A nanobody against nitrogen regulatory protein P-II

The starting design is a nanobody that sits across a mostly helical face of nitrogen regulatory protein P-II from Alphaproteobacteria. All structures here are computed rather than measured, and so are the binding changes, which reflect a model's assessment of each variant's interface.

Target sequence: MNSTARRKKVEILADQPLVRRIVEVVKRCGVTGWTVLPVAAGGGRLNAWSDDQIAGASAKALVFTITTETHAGELVEALTPLLDSHGLLVWVTDVEVIRPERF

Starting design: QVQLVESGGGVVQAGGSLRLSCAASGSDFKIYVMAWYRQAPGNVRRLVAAIGLKFGTINYEDSVRGRFTISRDNAENTVSLQMNSLKPEDTAIYYCNVLFANLEDRGLYESWGQGTQVTVSS

Here is the predicted structure of the unmutated complex.
């Protein structure tokens, strides 16, 4: 029988050159799993972007993890300096996970 | 800028214990994570243990889990590593590391200690 539990999903939209640095912060906060998704296109209040604007490169990526409330809190705290200085977008969603010991 | 002072290294017999300490000092900084890394001869520097300073979250390398304990004192900006049941494989230079922000420029930075030698003889 599969157990379930609530967890936090933290998603971080970032410029591609920052991805390695963000992953290192994730690891240092005790978060053991993470995923990087390339972003094909997007838009904001002032700008739009796409990977078509730079030959052979994606301009942004989405890094996400699903972890416990306390690890998510530590991660969000450590990312705070980067929110203004590097233009990260970070959001947190409550999720229900299957076999929660894997998260 | 953050300066780190490490202490507690030395030579010990296998099965023994040592306690490492690292104190962070400086002005106008906020520390997010304090950690210990180690580097054995001929190898890359690897994480041993880390502790987040707001929520106290802890991460250990698998080979030290159950033998080493990281702890902190936020009032002194000090992290300690209690190392029990030491093995010859634990022989390395141990480095303190902090992930911090400079409050003036809001950048996220690292600082490293100079390292302290731990030698475990059989």
């Amino acid at each position: 029988m599969n157990s379930t539990a609530r967890r936090k999903k933290v998603e971080i939209l970032a410029d591609q050159p920052l991805v390695r640095r963000i992953v290192e912060v994730v690891k240092r906060c005790g978060v053991t799993g993470w995923t990087v998704l390339p972003v094909a296109a997007g838009g904001g209040r002032l700008n739009a972007w796409s990977d078509d604007q730079i030959a052979g490169a994606s301009a942004k990526a989405l890094v996400f993890t699903i972890t416990t409330e306390t690890h998510a809190g530590e991660l969000v705290e450590a990312l705070t300096p980067l929110l203004d200085s590097h233009g990260l977008l970070v959001w947190v969603t409550d999720v229900e996970v299957i076999r929660p010991e894997r998260f | 800028q953050v300066q780190l002072v490490e202490s507690g290294g030395g030579v010990v017999q296998a099965g023994g214990s040592l306690r490492l300490s690292c104190a962070a000092s400086g002005s106008d900084f906020k520390i997010y994570v304090m950690a210990w890394y180690r580097q054995a001869p001929g190898n890359v520097r690897r994480l041993v243990a880390a502790i987040g300073l707001k929520f106290g979250t802890i991460n250990y390398e698998d080979s030290v889990r159950g033998r080493f304990t990281i702890s902190r004192d936020n009032a002194e900006n000090t992290v300690s590593l209690q190392m029990n049941s030491l093995k010859p494989e634990d022989t390395a230079i141990y480095y303190c590391n902090v992930l911090f922000a400079n409050l003036e420029d809001r950048g996220l930075y690292e600082s490293w200690g100079q390292g302290t030698q731990v030698t475990v003889s059989s």

Numbering runs sequentially along each chain, without an antibody scheme. The binder's CDR2 gathers around the target's Glu74, while Lys30 of CDR1 and Lys54 of CDR2 form salt bridges with its Glu77. The binder's Val33, Tyr37, Asn97 and Glu110 surround the target's Arg28, and CDR3 lies over the target's Val25, Pro81 and Leu82. Each candidate adds mutations to the running best, initially this design, and is compared with it.

1. We begin with glutamate in place of Gly52, a CDR2 residue that grazes the target's Glu74. Predicted affinity is far lower. The model finds no reliable placement for the binder, plausibly because a larger, negatively charged side chain now crowds a target carboxylate.

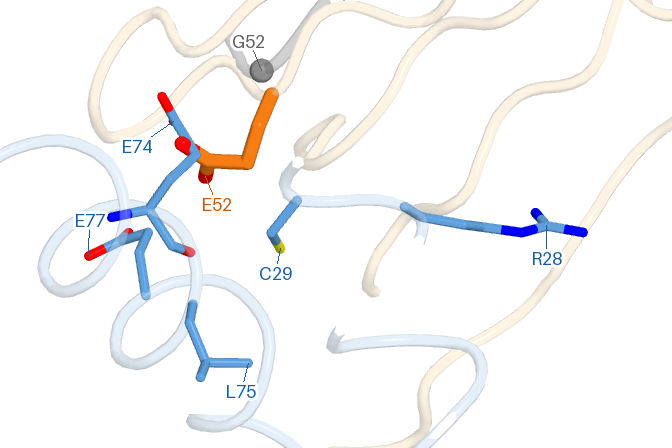
Glutamate in place of Gly52, overlaid on the earlier pose near Arg28, Glu74 and Glu77, with the old side chain gray, the new one orange and target residues blue. Only one of the repeated predictions is pictured each time, with dashes for its possible hydrogen bonds; the text counts only contacts that most of the models share.

2. Next comes leucine in place of Phe55, which packs against the target's Gly73 and Glu74 and hydrogen-bonds to Glu74 through the backbone. This is predicted to weaken binding greatly, and the pose becomes uncertain. Leucine is also hydrophobic, so the likely loss is shape: a flat ring can lie on the helix surface that a glycine leaves exposed.

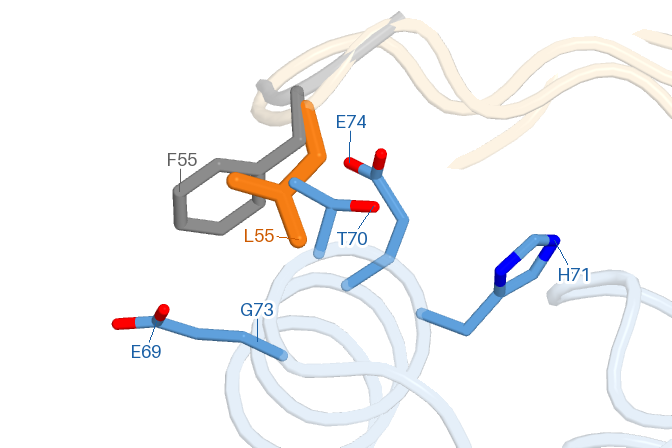
Leucine in place of Phe55, overlaid on the earlier pose beside the target's Gly73 and Glu74.

3. In CDR3, we try isoleucine in place of Leu99, which rests on the target's Val25. The mutation is computed to be strongly unfavorable, with no dependable pose. These side chains are isomers, so isoleucine's branching nearer the backbone may be what spoils the fit.

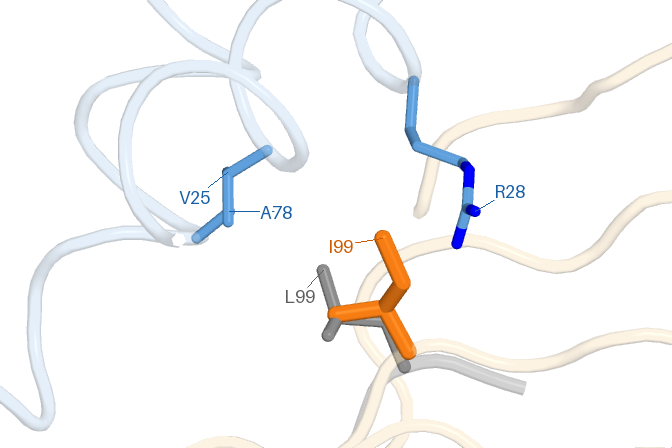
Isoleucine in place of Leu99, with the target's Val25, Arg28 and Ala78.

4. This candidate has proline in place of Leu53, tyrosine in place of Phe55, threonine in place of Ala101 and aspartate in place of Glu110. On the target, the original residues respectively brush Glu74, cover Gly73 and Glu74, pack on Pro81 and pair with Arg28. Predicted affinity falls steeply, and the binder cannot be placed with confidence. Proline could distort CDR2, but four simultaneous mutations leave the cause open.

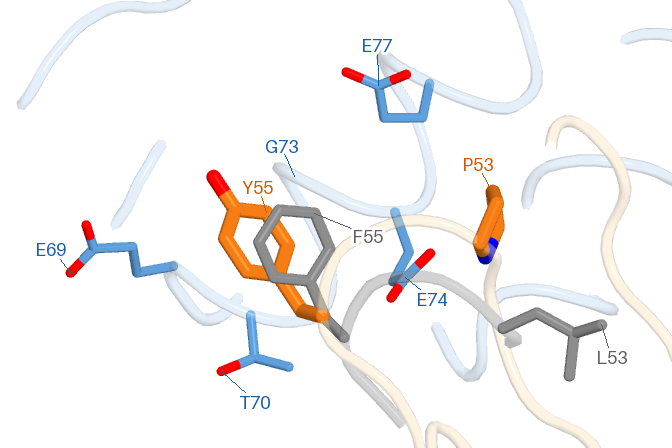
Tyrosine in place of Phe55 and proline in place of Leu53, near the target's Gly73, Glu74 and Glu77.

5. Here phenylalanine goes in place of both Leu53, at the edge of the target's Glu74, and Leu99, against its Val25. The pair is predicted to weaken binding. No clear pose emerges, and although either ring might be too bulky, their effects cannot be separated.

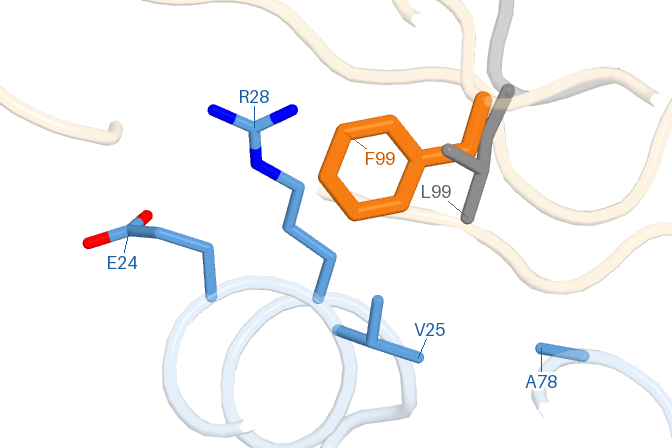
Phenylalanine in place of Leu99, with the target's Val25 and Arg28.

6. Now we have phenylalanine in place of Tyr32, isoleucine in place of Val33, glutamate in place of Asn97 and tyrosine in place of Leu108. Tyr32 covers the target's Glu77, Ala78 and Pro81, and Val33 and Asn97 meet its Arg28. Leu108 packs on the target's Pro81 and Leu82, with a backbone hydrogen bond to Arg21. The combination is computed to be unfavorable. Its pose is unresolved, so contacts offer no explanation.

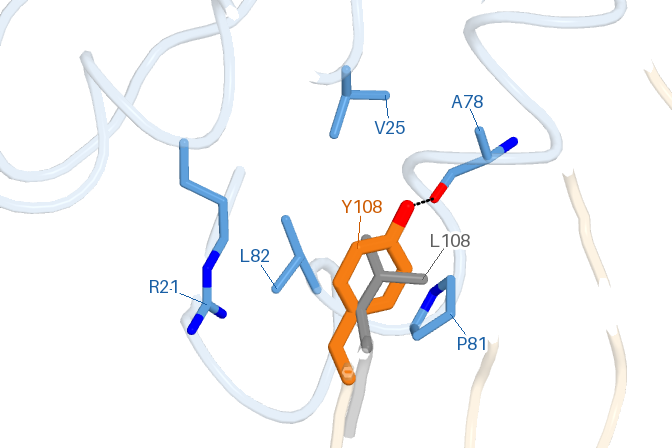
Tyrosine in place of Leu108, among the target's Arg21, Pro81 and Leu82.

7. Back in CDR2, we put isoleucine in place of Gly56, which makes a backbone hydrogen bond to the target's Glu74. Predicted affinity drops sharply, and the model cannot settle on a pose. Glycine allows backbone angles that isoleucine resists, and the loop may need them to reach Glu74.

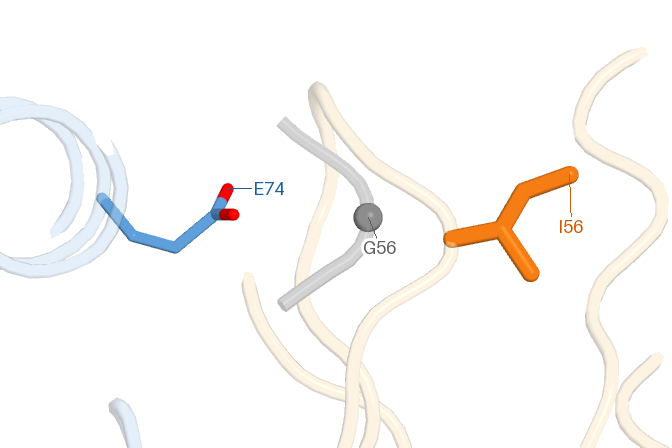
Isoleucine in place of Gly56, overlaid on the earlier pose next to the target's Glu74.

8. This candidate combines arginine in place of Tyr32, valine in place of Thr57, lysine in place of Arg106 and phenylalanine in place of Leu108. Tyr32 and Leu108 share the target's Pro81, while Arg106 pairs with its Asp84. Thr57 packs on the target's Thr70 and His71 and hydrogen-bonds to Glu74. Together the mutations are predicted to weaken binding severely, leaving the placement doubtful. Valine lacks threonine's hydroxyl, which is one possible cause among several.

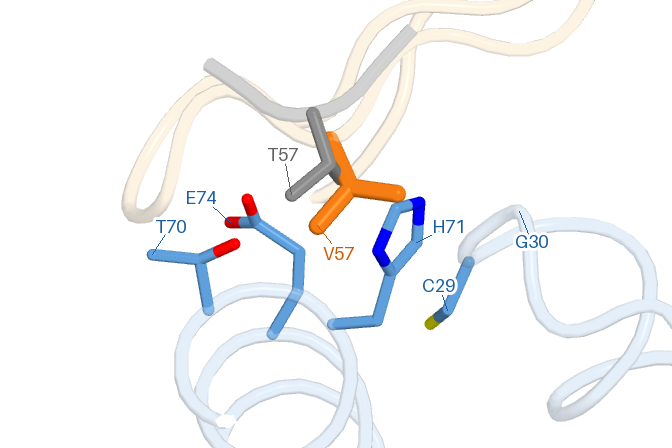
Valine in place of Thr57, overlaid on the earlier pose by the target's Thr70, His71 and Glu74.

9. Arginine in place of Tyr32 returns, with histidine in place of Leu53, glutamine in place of Thr57 and tyrosine in place of Glu110. The original residues reach the target's Glu77, Ala78 and Pro81, its Glu74 region and its Arg28. Predicted affinity is lower, without a trustworthy pose. Tyrosine cannot make Glu110's salt bridge to the target's Arg28, though the other mutations may matter too.

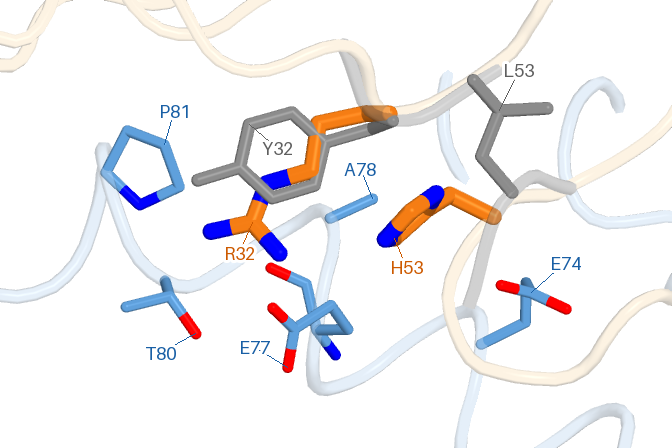
Arginine in place of Tyr32 and histidine in place of Leu53, overlaid on the earlier pose near the target's Glu74, Glu77 and Pro81.

10. We keep to CDR2, with histidine in place of Leu53 and arginine in place of Phe55. The leucine skims the target's Glu74, and the ring lies on Gly73 and Glu74. This is computed to be highly unfavorable, and no firm pose results. A positive charge near target glutamates looks attractive, but it may be a poor trade for ring packing, and the histidine could also contribute.

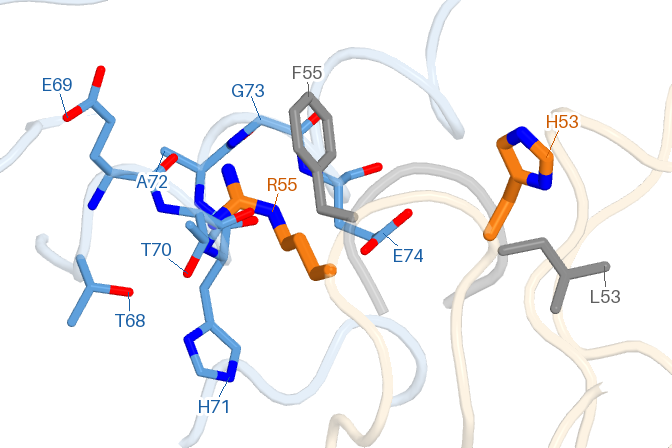
Arginine in place of Phe55 and histidine in place of Leu53, overlaid on the earlier pose near the target's Glu69, Gly73 and Glu74.

11. Another pair puts asparagine in place of Phe55, over the target's Gly73 and Glu74, and serine in place of Ile58, which just reaches its His71. Predicted affinity is much lower, and the binder's position is again uncertain. That fits a need for a ring at position 55, although the serine's part is unknown.

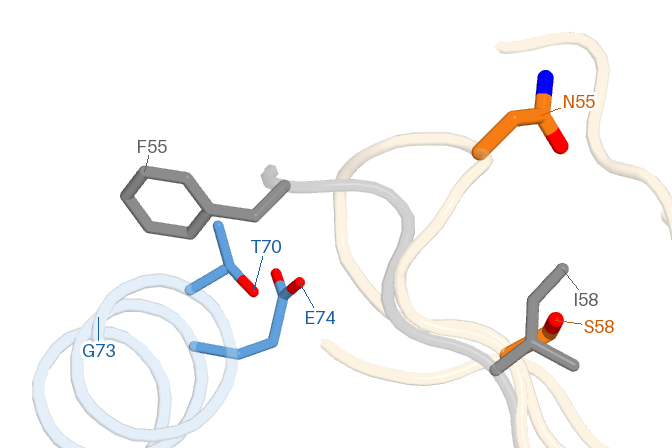
Asparagine in place of Phe55 and serine in place of Ile58, overlaid on the earlier pose with the target's Thr70, Gly73 and Glu74.

12. In CDR3, we try aspartate in place of Gly107, which only brushes the target's Pro81. This is predicted to strengthen binding, and the candidate becomes the running best. Asp107 forms a salt bridge with the target's Arg21, the likely source of the gain. Neighboring contacts shift as well. Arg106 trades packing on the target's Asp84 for a backbone hydrogen bond to Ser85, and Leu108 leaves the target's Pro81 and takes over Val25 from Leu99.

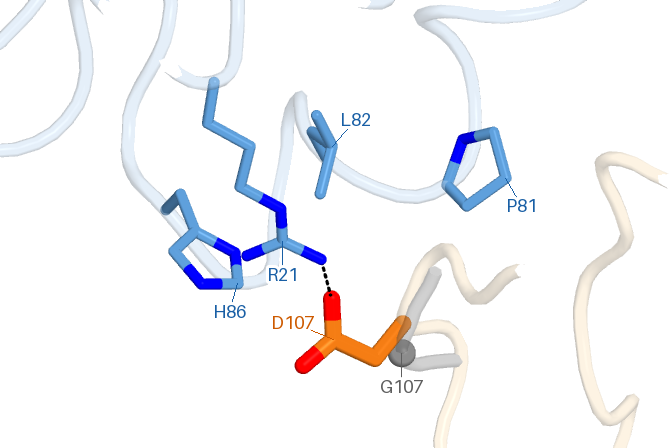
Aspartate in place of Gly107, with the target's Arg21, Pro81 and His86.

13. With Asp107 retained, we add lysine in place of Tyr32, isoleucine in place of Gly52, asparagine in place of Leu99 and isoleucine in place of Leu108. On the target, Tyr32 covers Glu77, Ala78 and Pro81, Gly52 grazes Glu74, Leu99 now packs on Arg28, and Leu108 meets Arg21, Val25 and Leu82. The set is computed to be very unfavorable, and no convincing pose remains. Lost packing and crowding at position 52 are both plausible causes.

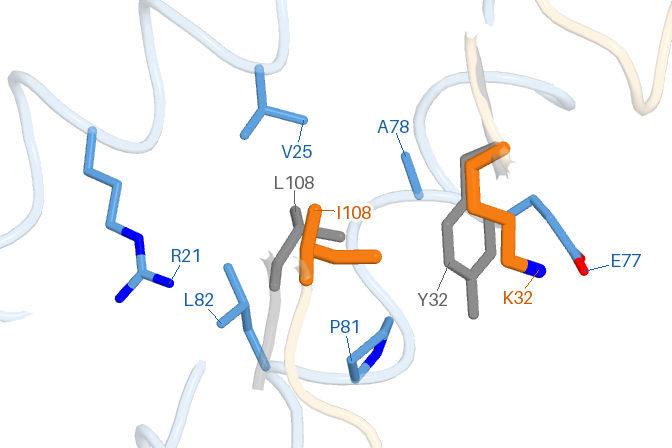
Isoleucine in place of Leu108 and lysine in place of Tyr32, overlaid on the earlier pose near the target's Val25, Glu77 and Leu82.

14. Next we have valine in place of Leu53, tyrosine in place of Phe55, serine in place of Ala101 and proline in place of Arg106. In order, the old residues skim the target's Glu74, lie on Gly73 and Glu74, touch Pro81 and make a backbone hydrogen bond to Ser85. Predicted affinity is higher, and all four pass into the running best. Each new residue keeps its predecessor's contacts, while Leu108 shifts from the target's Val25 back to Pro81. Tyrosine preserves the ring and proline may stiffen CDR3, but the contacts single out no cause.

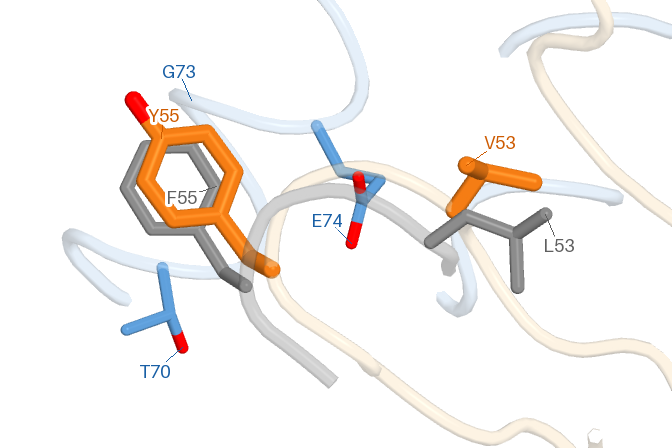
Tyrosine in place of Phe55 and valine in place of Leu53, beside the target's Thr70, Gly73 and Glu74.

15. Now come isoleucine in place of Val33, which packs on the target's Arg28, and aspartate in place of Glu110, its salt-bridge partner. The pair is computed to be favorable and joins the running best. Both contacts survive, and Leu99 returns from the target's Arg28 to Val25. A larger hydrophobic neighbor and a shorter acid may fit the arginine more snugly. Both mutations appeared in unfavorable combinations earlier, a reminder that a group's outcome says little about each member.

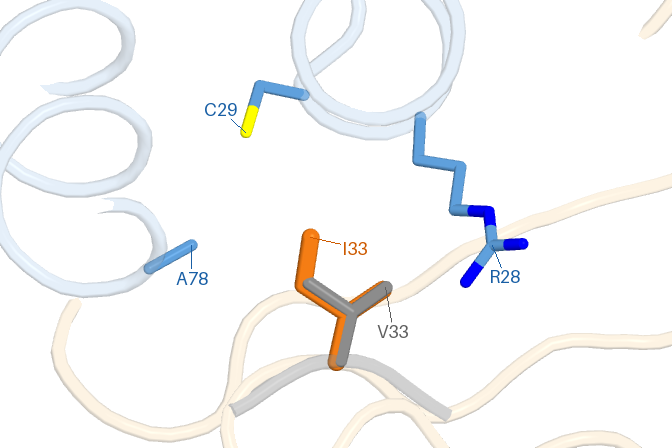
Isoleucine in place of Val33, with the target's Arg28, Cys29 and Ala78.

16. We revisit isoleucine in place of Leu99, which lies on the target's Val25, and add serine in place of Tyr109, which has no persistent target contact. Predicted affinity is lower. Ile99 packs on the target's Arg28 instead of Val25, and Ser109 makes no lasting contact. Together with candidate 3, this suggests that leucine's shape fits better, though the serine may contribute.

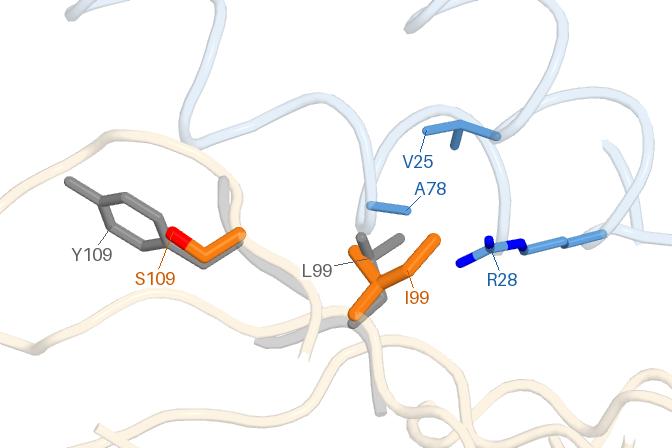
Isoleucine in place of Leu99 and serine in place of Tyr109, with the target's Val25, Arg28 and Ala78.

17. This candidate has glutamate in place of Leu103 and aspartate in place of Glu104, two CDR3 residues with no consistent hold on the target. Predicted affinity is essentially unchanged, so the running best stands. Neither new residue engages the target, which probably explains why the added charge matters so little.

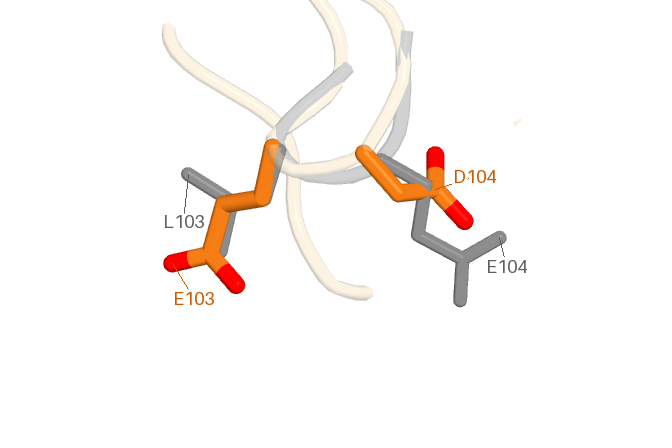
Glutamate in place of Leu103 and aspartate in place of Glu104, with no target residue near enough to draw.

18. Here we put valine in place of Ile33, arginine in place of Gly52, leucine in place of Val53 and glycine in place of Asp107. Ile33 packs on the target's Arg28, Gly52 and Val53 brush its Glu74, and Asp107 pairs with its Arg21 and touches Ser85. The combination is predicted to weaken binding greatly. Arg52 packs on the target's Cys29 and Glu74, but the Arg21 salt bridge is gone and Val33 hardly reaches Arg28. The binder's Tyr37 and Asn59 also lose hydrogen bonds to the target's Arg28 and Lys27 backbone. Undoing earlier gains probably costs something, and the arginine may displace the binder.

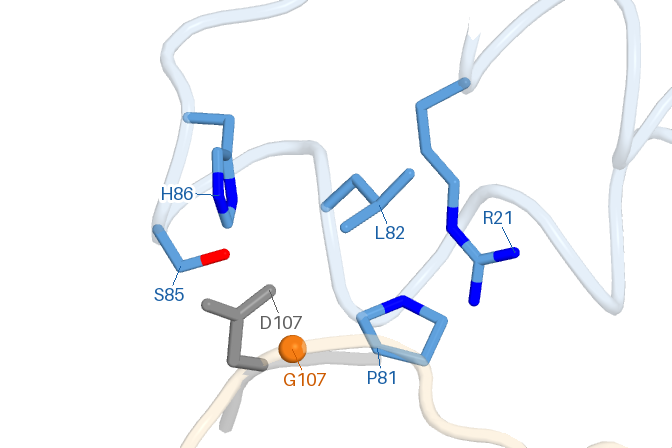
Glycine in place of Asp107, with the target's Arg21, Ser85 and His86.

19. We try leucine in place of Tyr32, which covers the target's Glu77, Ala78 and Pro81, and arginine in place of Leu108, which packs on Pro81 and Leu82 and makes a backbone hydrogen bond to Arg21. Predicted affinity is far lower. Leu32 keeps the same partners, but Arg108 holds no stable contact. Asp107 loses its salt bridge to the target's Arg21 and hydrogen-bonds to His86, while Tyr109 picks up Arg21. The likeliest cause is a positive charge on a hydrophobic patch beside a target arginine, although it is not tested alone.

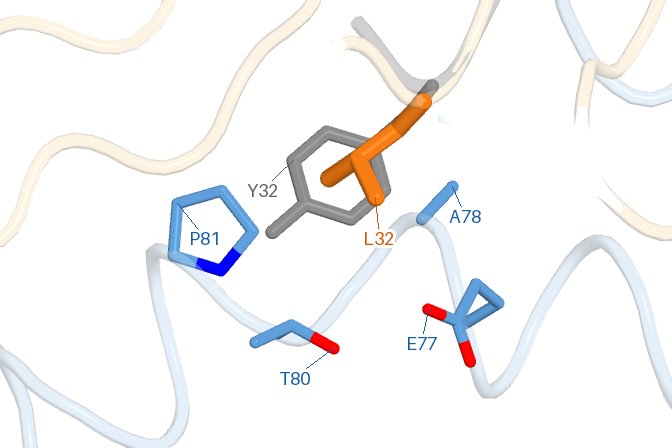
Leucine in place of Tyr32, with the target's Glu77, Ala78 and Pro81.

The overall best is candidate 15, carrying Ile33, Val53, Tyr55, Ser101, Pro106, Asp107 and Asp110. Its predicted affinity is far higher than the starting design's, and its modelled interface is moderately confident.

Final design: QVQLVESGGGVVQAGGSLRLSCAASGSDFKIYIMAWYRQAPGNVRRLVAAIGVKYGTINYEDSVRGRFTISRDNAENTVSLQMNSLKPEDTAIYYCNVLFSNLEDPDLYDSWGQGTQVTVSS

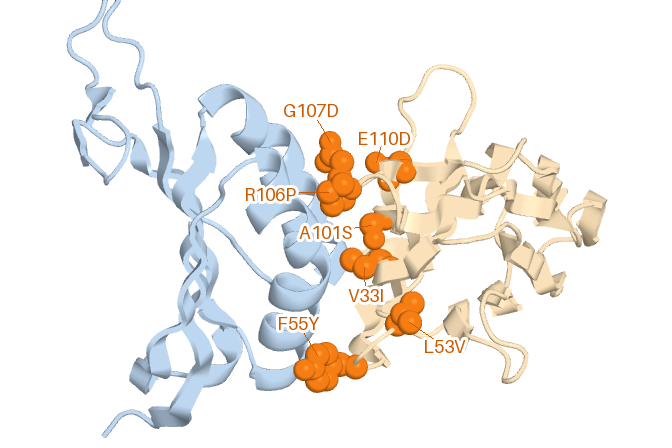
The final complex, with the target pale blue, the binder pale orange and the side chains that differ from the start as orange spheres.

So what does this target want? The predictions favor a partner for each of its key charges. The target's Arg21 takes an aspartate at binder position 107, the only gain traced to a single mutation. Its Arg28 takes an acid at 110, packing from Ile33 and hydrogen bonds from Tyr37 and Asn97. Its Glu77 pairs with the binder's Lys30 and Lys54, and its Glu74 is held by the backbone of binder residues 54 to 57 and the Thr57 hydroxyl.

Between those charges, the predictions favor close packing: an aromatic ring at 55 over the target's Gly73, leucine at 99 on its Val25, leucine at 108 on its Pro81 and Leu82, and Tyr32 and a small residue at 101 against its Pro81. They argue against replacing the glycines at 52 and 56, losing the ring at 55 or putting isoleucine at 99. Less certainly, they also disfavor a positive charge at 108.